The target is V-type ATP synthase subunit F from a Micrarchaeota archaeon.

Target sequence: MRIGVLGKKDFCIGFYVAGIPDVYIVDTNEEFNQKLKEMLSDDTMGVIFLDERFTIDRAVHKFYLNKSKAIIVYLNEIDQIKKELKDALGIEVLK

Starting minibinder sequence: NEEEELLERIKQIAFAIDEKGKLVVIWFGEDGEILGVVEVPIPKKLLKKFLSLDFESDPKEIAEVKKELMEIGLNAIAEDIKEELKEQ

Structure prediction before any mutation:
Amino acid sequence: MRIGVLGKKDFCIGFYVAGIPDVYIVDTNEEFNQKLKEMLSDDTMGVIFLDERFTIDRAVHKFYLNKSKAIIVYLNEIDQIKKELKDALGIEVLK
Amino acid sequence: NEEEELLERIKQIAFAIDEKGKLVVIWFGEDGEILGVVEVPIPKKLLKKFLSLDFESDPKEIAEVKKELMEIGLNAIAEDIKEELKEQ
């Protein structure tokens, strides 16, 4: 399973510096949604980090996002991500 | 020990700057599994270097910034794991 990153350059650069290869820079909502459809159609995509400045089109949400098993992550939701990790992986497994 | 075993699961670490100007450190296991995420302060000098990078930057400059970020990131990950173990 692969890690994908989709957003403006300043959002993407830190993932690129870290060595993540599937980093896609987009500048418009139209480009964002076209690339997102491609990424969601890729069954090897496990996690996709999305730049919060873009909006997912309703059609892409309905026909691609809902059918994909990829986990979508927004960095402005870090506290929610931590909670989900604690519930699924950390404390429950060690008990 | 348990902390060292959890650290050994880490296969990839990534970095981002959030809207508050803090460093977001994300670490992954095998197959892109998210193992954790934290938000930590970043020195202003390092933040400026980080934000000035692009895909055409000198590879030595990229490697230097990555090294500085990794020092901060690994410490932040270790502290997060210690806190998680205390909550058990």
């Amino acid at each position: 399973m692969r890690i994908g990153v989709l957003g403006k350059k300043d959002f993407c650069i830190g993932f690129y510096v870290a060595g993540i290869p599937d980093v896609y820079i987009v500048d418009t909502n139209e480009e964002f949604n076209q690339k997102l459809k491609e990424m969601l159609s890729d069954d090897t995509m496990g996690v996709i980090f999305l730049d919060e400045r873009f909006t997912i089109d309703r059609a892409v949400h309905k026909f691609y996002l809902n059918k994909s098993k990829a986990i979508i992550v927004y960095l402005n939701e870090i506290d929610q991500i931590k909670k989900e990790l604690k519930d699924a992986l950390g404390i429950e497994v060690l008990k | 020990n348990e902390e060292e075993e959890l650290l050994e699961r880490i296969k990839q670490i990534a970095f981002a700057i959030d809207e508050k100007g803090k460093l977001v450190v994300i670490w992954f296991g095998e197959d892109g599994e998210i193992l954790g995420v934290v938000e930590v302060p970043i020195p202003k000098k390092l933040l400026k270097k980080f934000l000035s990078l692009d895909f055409e930057s000198d590879p030595k400059e990229i490697a230097e910034v990555k090294k500085e970020l990794m020092e901060i990131g690994l410490n932040a990950i270790a502290e997060d794991i210690k806190e998680e173990l205390k909550e058990q």

All structures and binding outcomes described here are computed, and none has been measured.

## Candidate 1: position 62

The model estimates that I to V at binder position 62 diminishes binding. In the parent, the best design so far, I62 lies in helix 3 and rests against target V17. Valine is one carbon shorter and may not reach as well, although the candidate has no reliable pose in which to check this. I62 is retained.

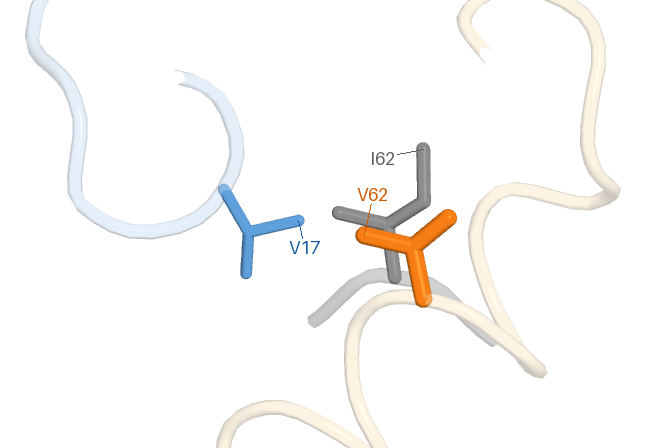
The I to V substitution at position 62 is shown near target V17, with the old side chain gray, the new one orange and target residues blue. The close-ups each come from a single predicted structure, whose polar contacts are dashed; the text goes by what most predictions agree on, which may be fewer bonds.

## Candidate 2: position 14

With A to E at position 14, the predicted advantage in binding goes to the parent. Binder A14, in strand 1, lies against target F15. Glutamate would bring bulk and charge to this nonpolar contact, which may be why the candidate cannot be placed with confidence. Alanine stays.

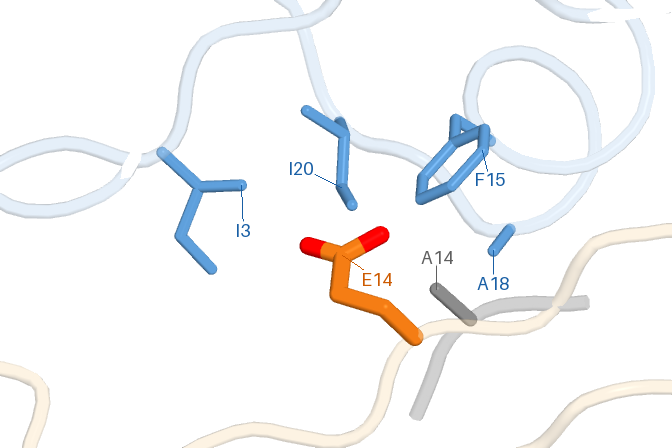
A to E at position 14 is overlaid on the parent's pose, with target I3, F15, A18 and I20.

## Candidate 3: position 31

Owing to D to V at position 31, the modelled complex weakens, and the substitution is dropped. The parent's D31 sits in a loop against target M1, and the candidate's pose is uncertain. That contact alone does not explain the loss, though aspartate often suits tight turns better than valine does.

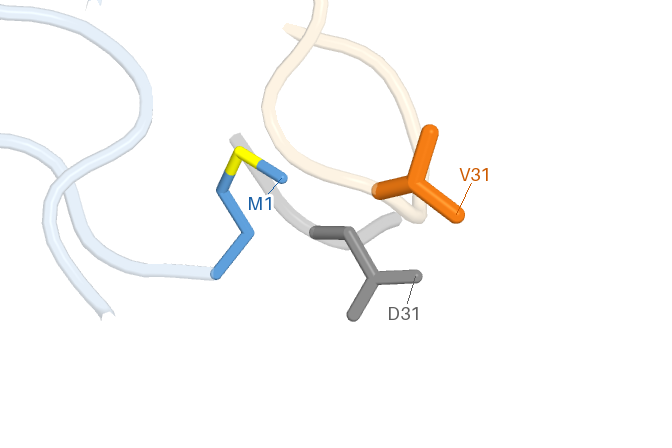
D to V at position 31 is shown beside target M1.

## Candidate 4: position 39

In the presence of E to F at position 39, predicted binding appears diminished. Binder E39, in strand 3, touches target I78. An aromatic ring might seem a good partner for isoleucine, yet no dependable pose emerges, and the old contact offers no clear reason. Glutamate is kept.

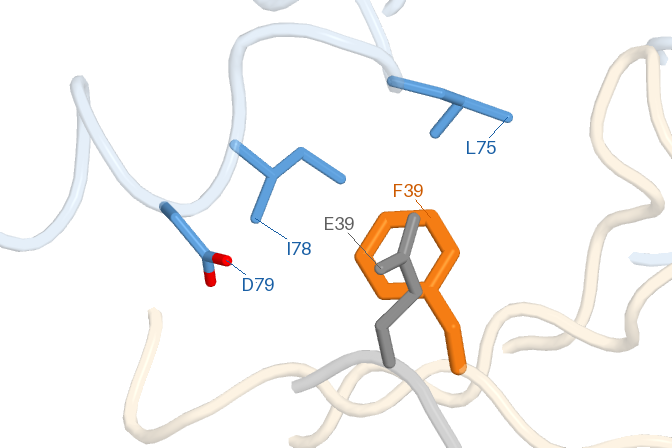
E to F at position 39 is shown with target L75, I78 and D79.

## Candidate 5: position 55

The model estimates that F to K at position 55 reduces binding. From a binder loop, F55 covers target I13, Y16 and I25, whereas the lysine candidate finds no well-defined position. A charged, flexible side chain is probably a poor cover for this largely nonpolar patch. The parent stands.

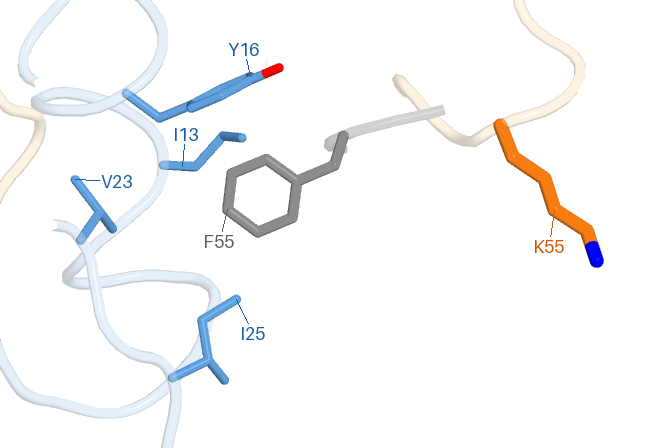
F to K at position 55 is overlaid on the parent's pose, with target I13, Y16, V23 and I25.

## Candidate 6: position 26

For Y in place of I at position 26, the predicted binding comparison favors the parent. Binder I26 projects from strand 2 onto target F15 and F49. Tyrosine leaves the pose unresolved, possibly because its size and polar tip fit badly against these rings. Isoleucine remains.

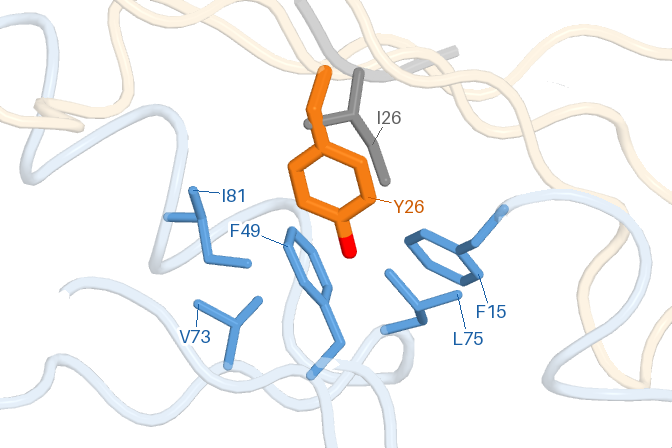
I to Y at position 26 is overlaid on the parent's pose, with target F15, F49, V73, L75 and I81.

## Candidate 7: position 34

Owing to I to V at position 34, the complex is predicted to weaken. Binder I34, in strand 3, meets target V47 and L85. The candidate lacks a trustworthy pose, but valine preserves the nonpolar character, so shorter reach is a plausible cause. It is not carried forward.

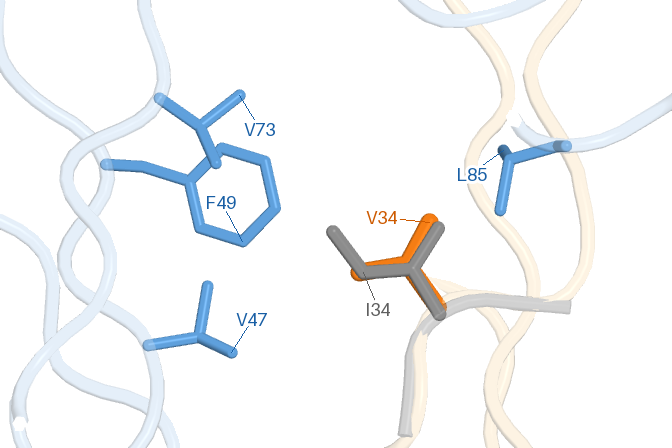
I to V at position 34 is shown with target V47, F49, V73 and L85.

## Candidate 8: position 34

With I to R at position 34, modelled binding appears diminished, and again the pose is unreliable. Arginine has ample length but would bring a charge toward target V47 and L85. Together with the valine result, this suggests that the site needs both reach and nonpolar character. I34 stays.

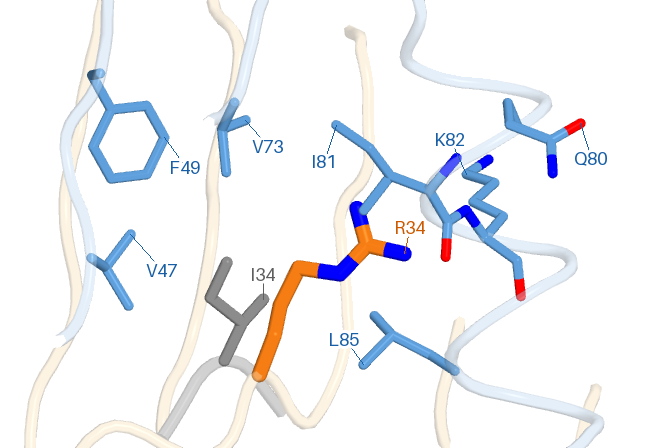
I to R at position 34 is overlaid on the parent's pose, with target residues including V47, F49, I81 and L85.

## Candidate 9: position 16

The model estimates that A to T at position 16 boosts binding. In strand 1, alanine simply rests on target F15. Threonine keeps that contact and adds a hydrogen bond to the backbone of target F11, a likely source of the gain.

Elsewhere, the backbone of binder L53 gains a hydrogen bond to target K9. Packing is lost between binder I34 and target V47, binder L53 and target I13, and binder D54 and target K9. This candidate becomes the parent.

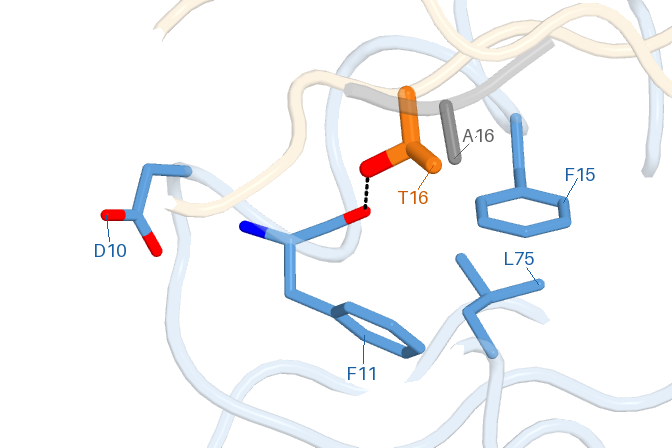
A to T at position 16 is shown with target D10, F11, F15 and L75.

## Candidate 10: position 32

Against the parent, G to V at position 32 holds the predicted advantage in binding. Glycine, in strand 3, only grazes target M1, I3 and V47. Valine settles against these residues and also reaches target R2 and G46, so it appears to fill unused space with a side chain well suited to a strand.

Binder L53 regains target I13, while binder Q12 loses its contact with target I20 and its hydrogen bond to the backbone of target A18. V32 is carried forward.

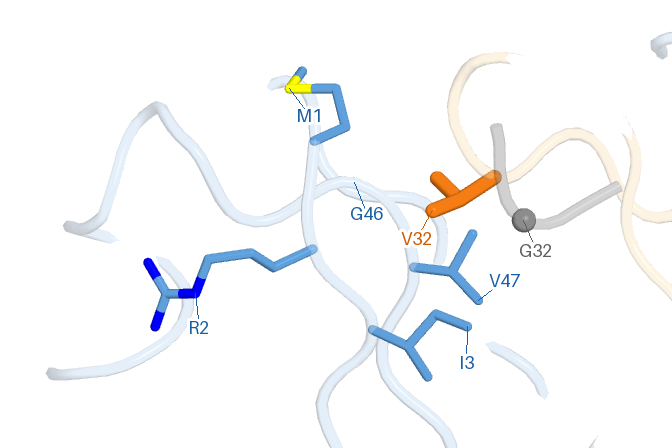
G to V at position 32 is shown with target M1, R2, I3, G46 and V47.

## Candidate 11: position 16

Owing to T to V at position 16, the modelled complex weakens sharply and no longer has a dependable pose. Valine has nearly the shape of threonine but lacks the hydroxyl that bonds to the backbone of target F11. The result points to that bond, more than packing on target F15, as the value of T16, which is retained.

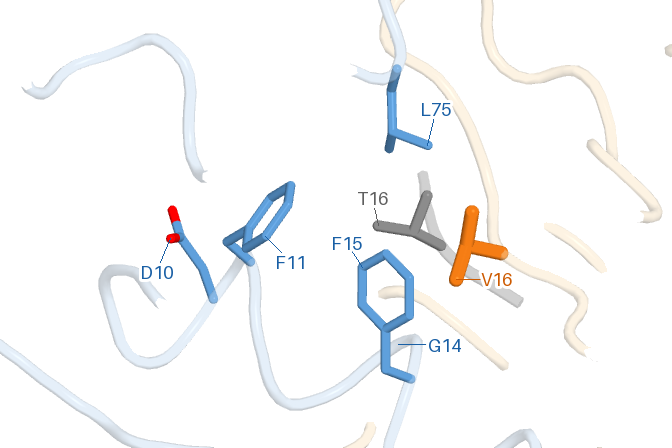
T to V at position 16 is shown with target D10, F11, G14, F15 and L75.

## Candidate 12: position 55

In the presence of F to Y at position 55, predicted binding appears essentially unaffected. Binder F55 at this stage contacts target I13, Y16, V23 and I25. Tyrosine keeps Y16 and I25, gives up packing on I13 and V23, and forms a hydrogen bond to the V23 backbone. The gain and losses may cancel, and the parent is unchanged.

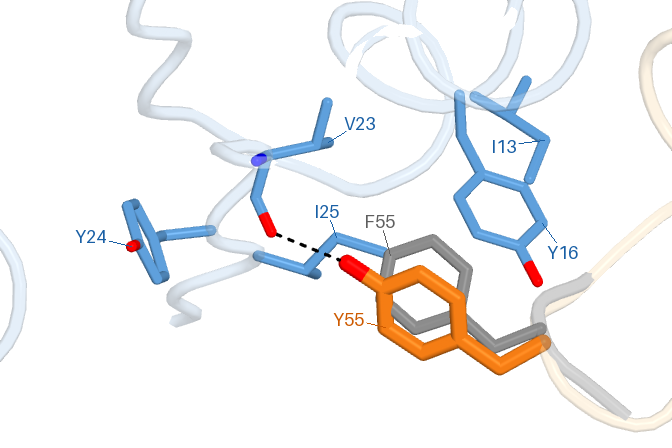
F to Y at position 55 is shown with target I13, Y16, V23, Y24 and I25.

## Candidate 13: position 34

The model estimates that I to E at position 34 greatly diminishes binding. Binder I34 now rests on target L85, and the glutamate candidate cannot be positioned reliably. Since arginine also fares poorly, this nonpolar site seems to reject charge of either sign. Isoleucine is kept.

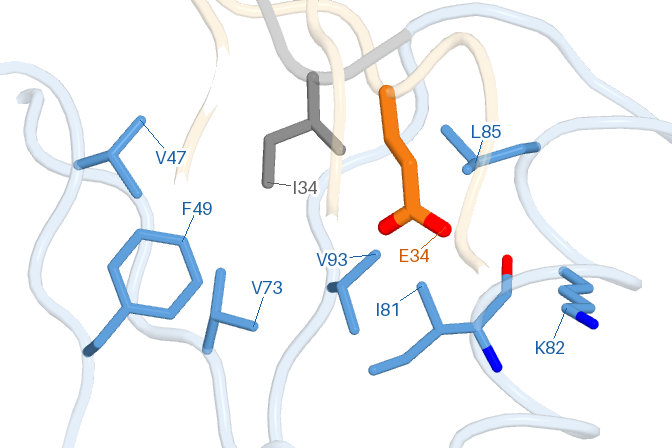
I to E at position 34 is overlaid on the parent's pose, with target residues including V47, F49, I81 and L85.

## Candidate 14: position 26

With I to K at position 26, the parent holds a large predicted advantage in binding. Binder I26 nestles against target F15, F49 and L75, where burying a lysine charge would probably be costly. As with tyrosine, the pose is uncertain, consistent with a site that prefers a compact nonpolar residue. I26 remains.

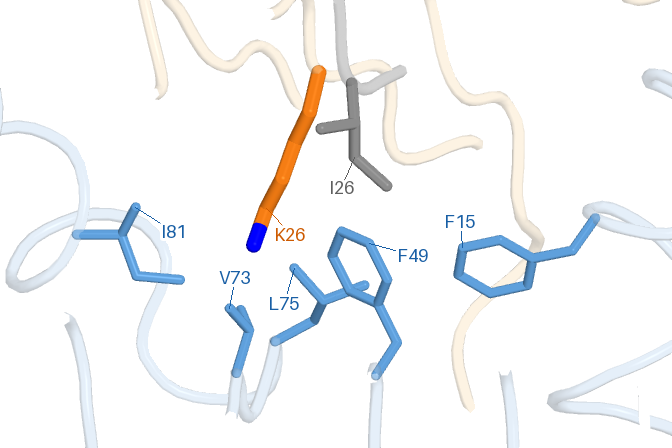
I to K at position 26 is overlaid on the parent's pose, with target F15, F49, V73, L75 and I81.

## Candidate 15: position 55

Owing to F to I at position 55, the modelled complex strengthens. Isoleucine retains the contacts with target Y16 and I25 but lets go of I13 and V23. Nearby, binder L51 gains a backbone hydrogen bond to target K9 and a contact with target D10.

The smaller side chain may let this part of the binder settle more closely. Given the lysine and tyrosine results, the site appears to need nonpolar packing but no aromatic ring. This candidate becomes the parent.

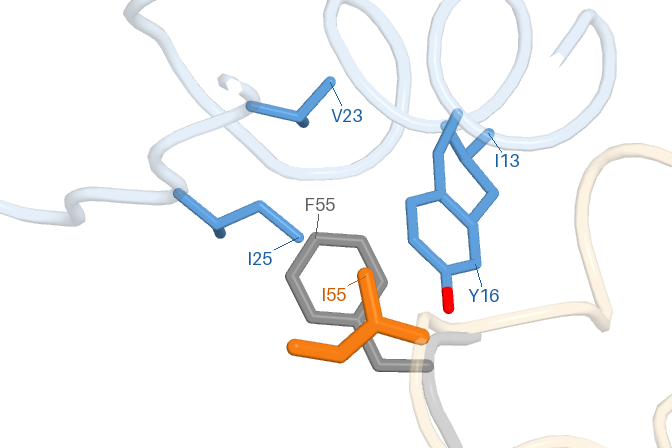
F to I at position 55 is shown with target I13, Y16, V23 and I25.

## Candidate 16: position 50

In the presence of F to L at position 50, predicted binding appears enhanced. Binder F50, in helix 2, lies on target I13 and G14, and leucine holds both while adding target V17. Binder V65 also comes to rest on V17, and the backbone of binder I55 forms a hydrogen bond to target Y16. Leucine may follow the surface of this target helix better than a flat ring does. L50 is carried forward.

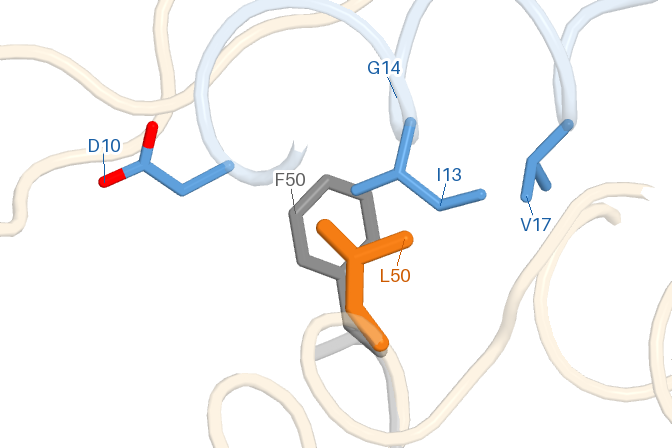
F to L at position 50 is shown with target D10, I13, G14 and V17.

## Candidate 17: position 12

The model estimates that Q to K at position 12 leaves binding about the same. Binder Q12, in strand 1, now only brushes target I3 and I20, and lysine does likewise. So marginal a contact probably has little to gain or lose from a charge. Glutamine stays.

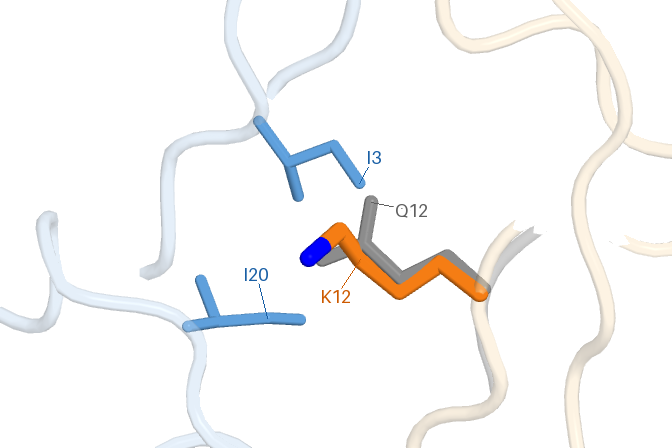
Q to K at position 12 is shown with target I3 and I20.

## Candidate 18: position 16

For T to F at position 16, predicted binding strongly favors the parent. Phenylalanine contacts target F11, F15 and L75 but cannot make threonine's hydrogen bond to the F11 backbone. The backbone bond from binder I55 to target Y16 also disappears. As the valine result suggests, nonpolar bulk seems unable to replace the hydroxyl, and T16 is kept.

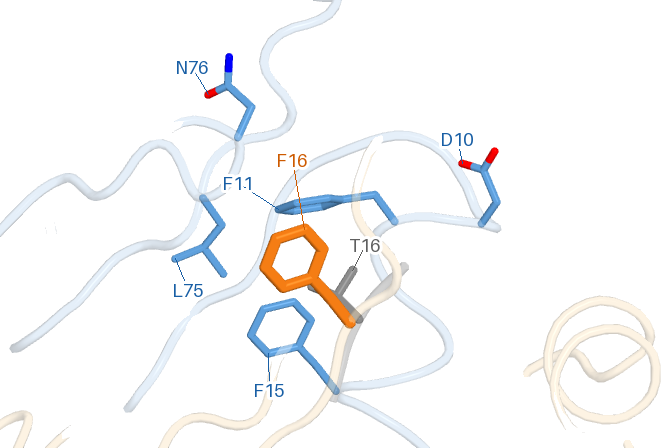
T to F at position 16 is shown with target D10, F11, F15, L75 and N76.

## Candidate 19: position 87

After E to S at position 87, the complex is predicted to hold about as well as before. Binder E87, at the end of helix 3, forms a salt bridge with target K86, whereas serine makes no lasting contact. The bridge evidently adds little, perhaps because water competes for both charges. The parent is retained.

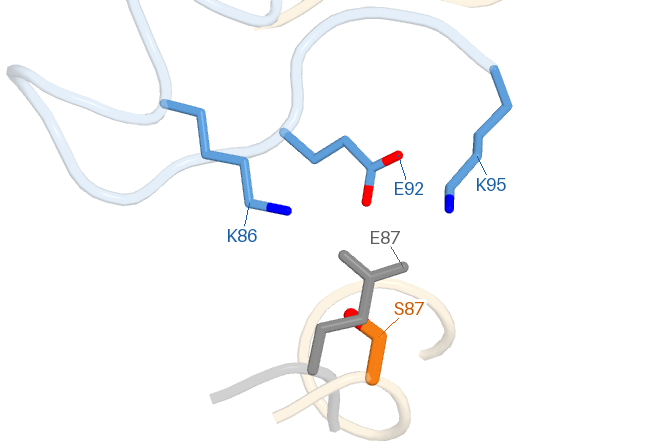
E to S at position 87 is shown with target K86, E92 and K95.

## Final design and target preferences

The best design overall is candidate 16, which combines A to T at position 16, G to V at position 32, F to L at position 50 and F to I at position 55. Its modelled interface is confident, and its predicted binding is far better than that of the starting design.

Final sequence: NEEEELLERIKQIAFTIDEKGKLVVIWFGEDVEILGVVEVPIPKKLLKKLLSLDIESDPKEIAEVKKELMEIGLNAIAEDIKEELKEQ

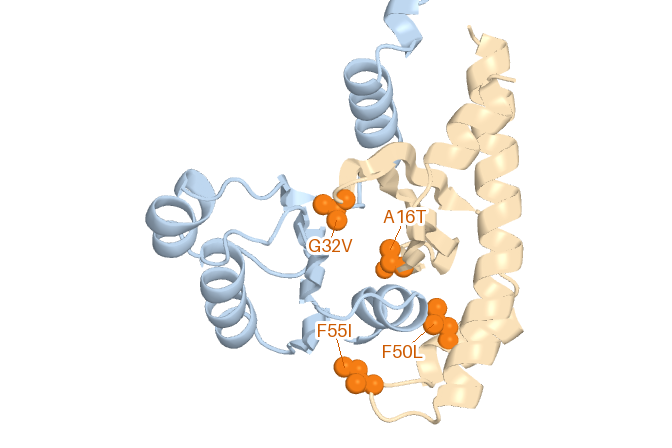
The whole final complex is shown with the target pale blue, the binder pale orange and the side chains that differ from the start as orange spheres.

The predictions favor a largely nonpolar interface secured by hydrogen bonds involving the backbone. Binder F15 pairs backbone to backbone with target F15, and the binder's backbone at L51, L53 and I55 bonds to target K9 and Y16. Position 16 favors threonine, whose hydroxyl reaches the backbone of target F11.

Along the binder's strands, the preferred residues are a small alanine at 14 beside target F15, isoleucine at 26 against target F15, F49 and L75, valine at 32 near target M1, I3 and V47, and isoleucine at 34 on target L85. The target helix bearing I13, G14, Y16 and V17 is best matched by branched aliphatic side chains: leucine at 50 and isoleucine at 55 and 62.

The predictions argue against charge at binder positions 14, 26, 34 and 55, tyrosine at 26, purely nonpolar replacements for T16, and shortening I34 or I62 to valine. They also disfavor valine for D31 and phenylalanine for E39, so added hydrophobicity does not help everywhere. Positions 12 and 87 tolerate the substitutions tried and appear to contribute little to predicted binding.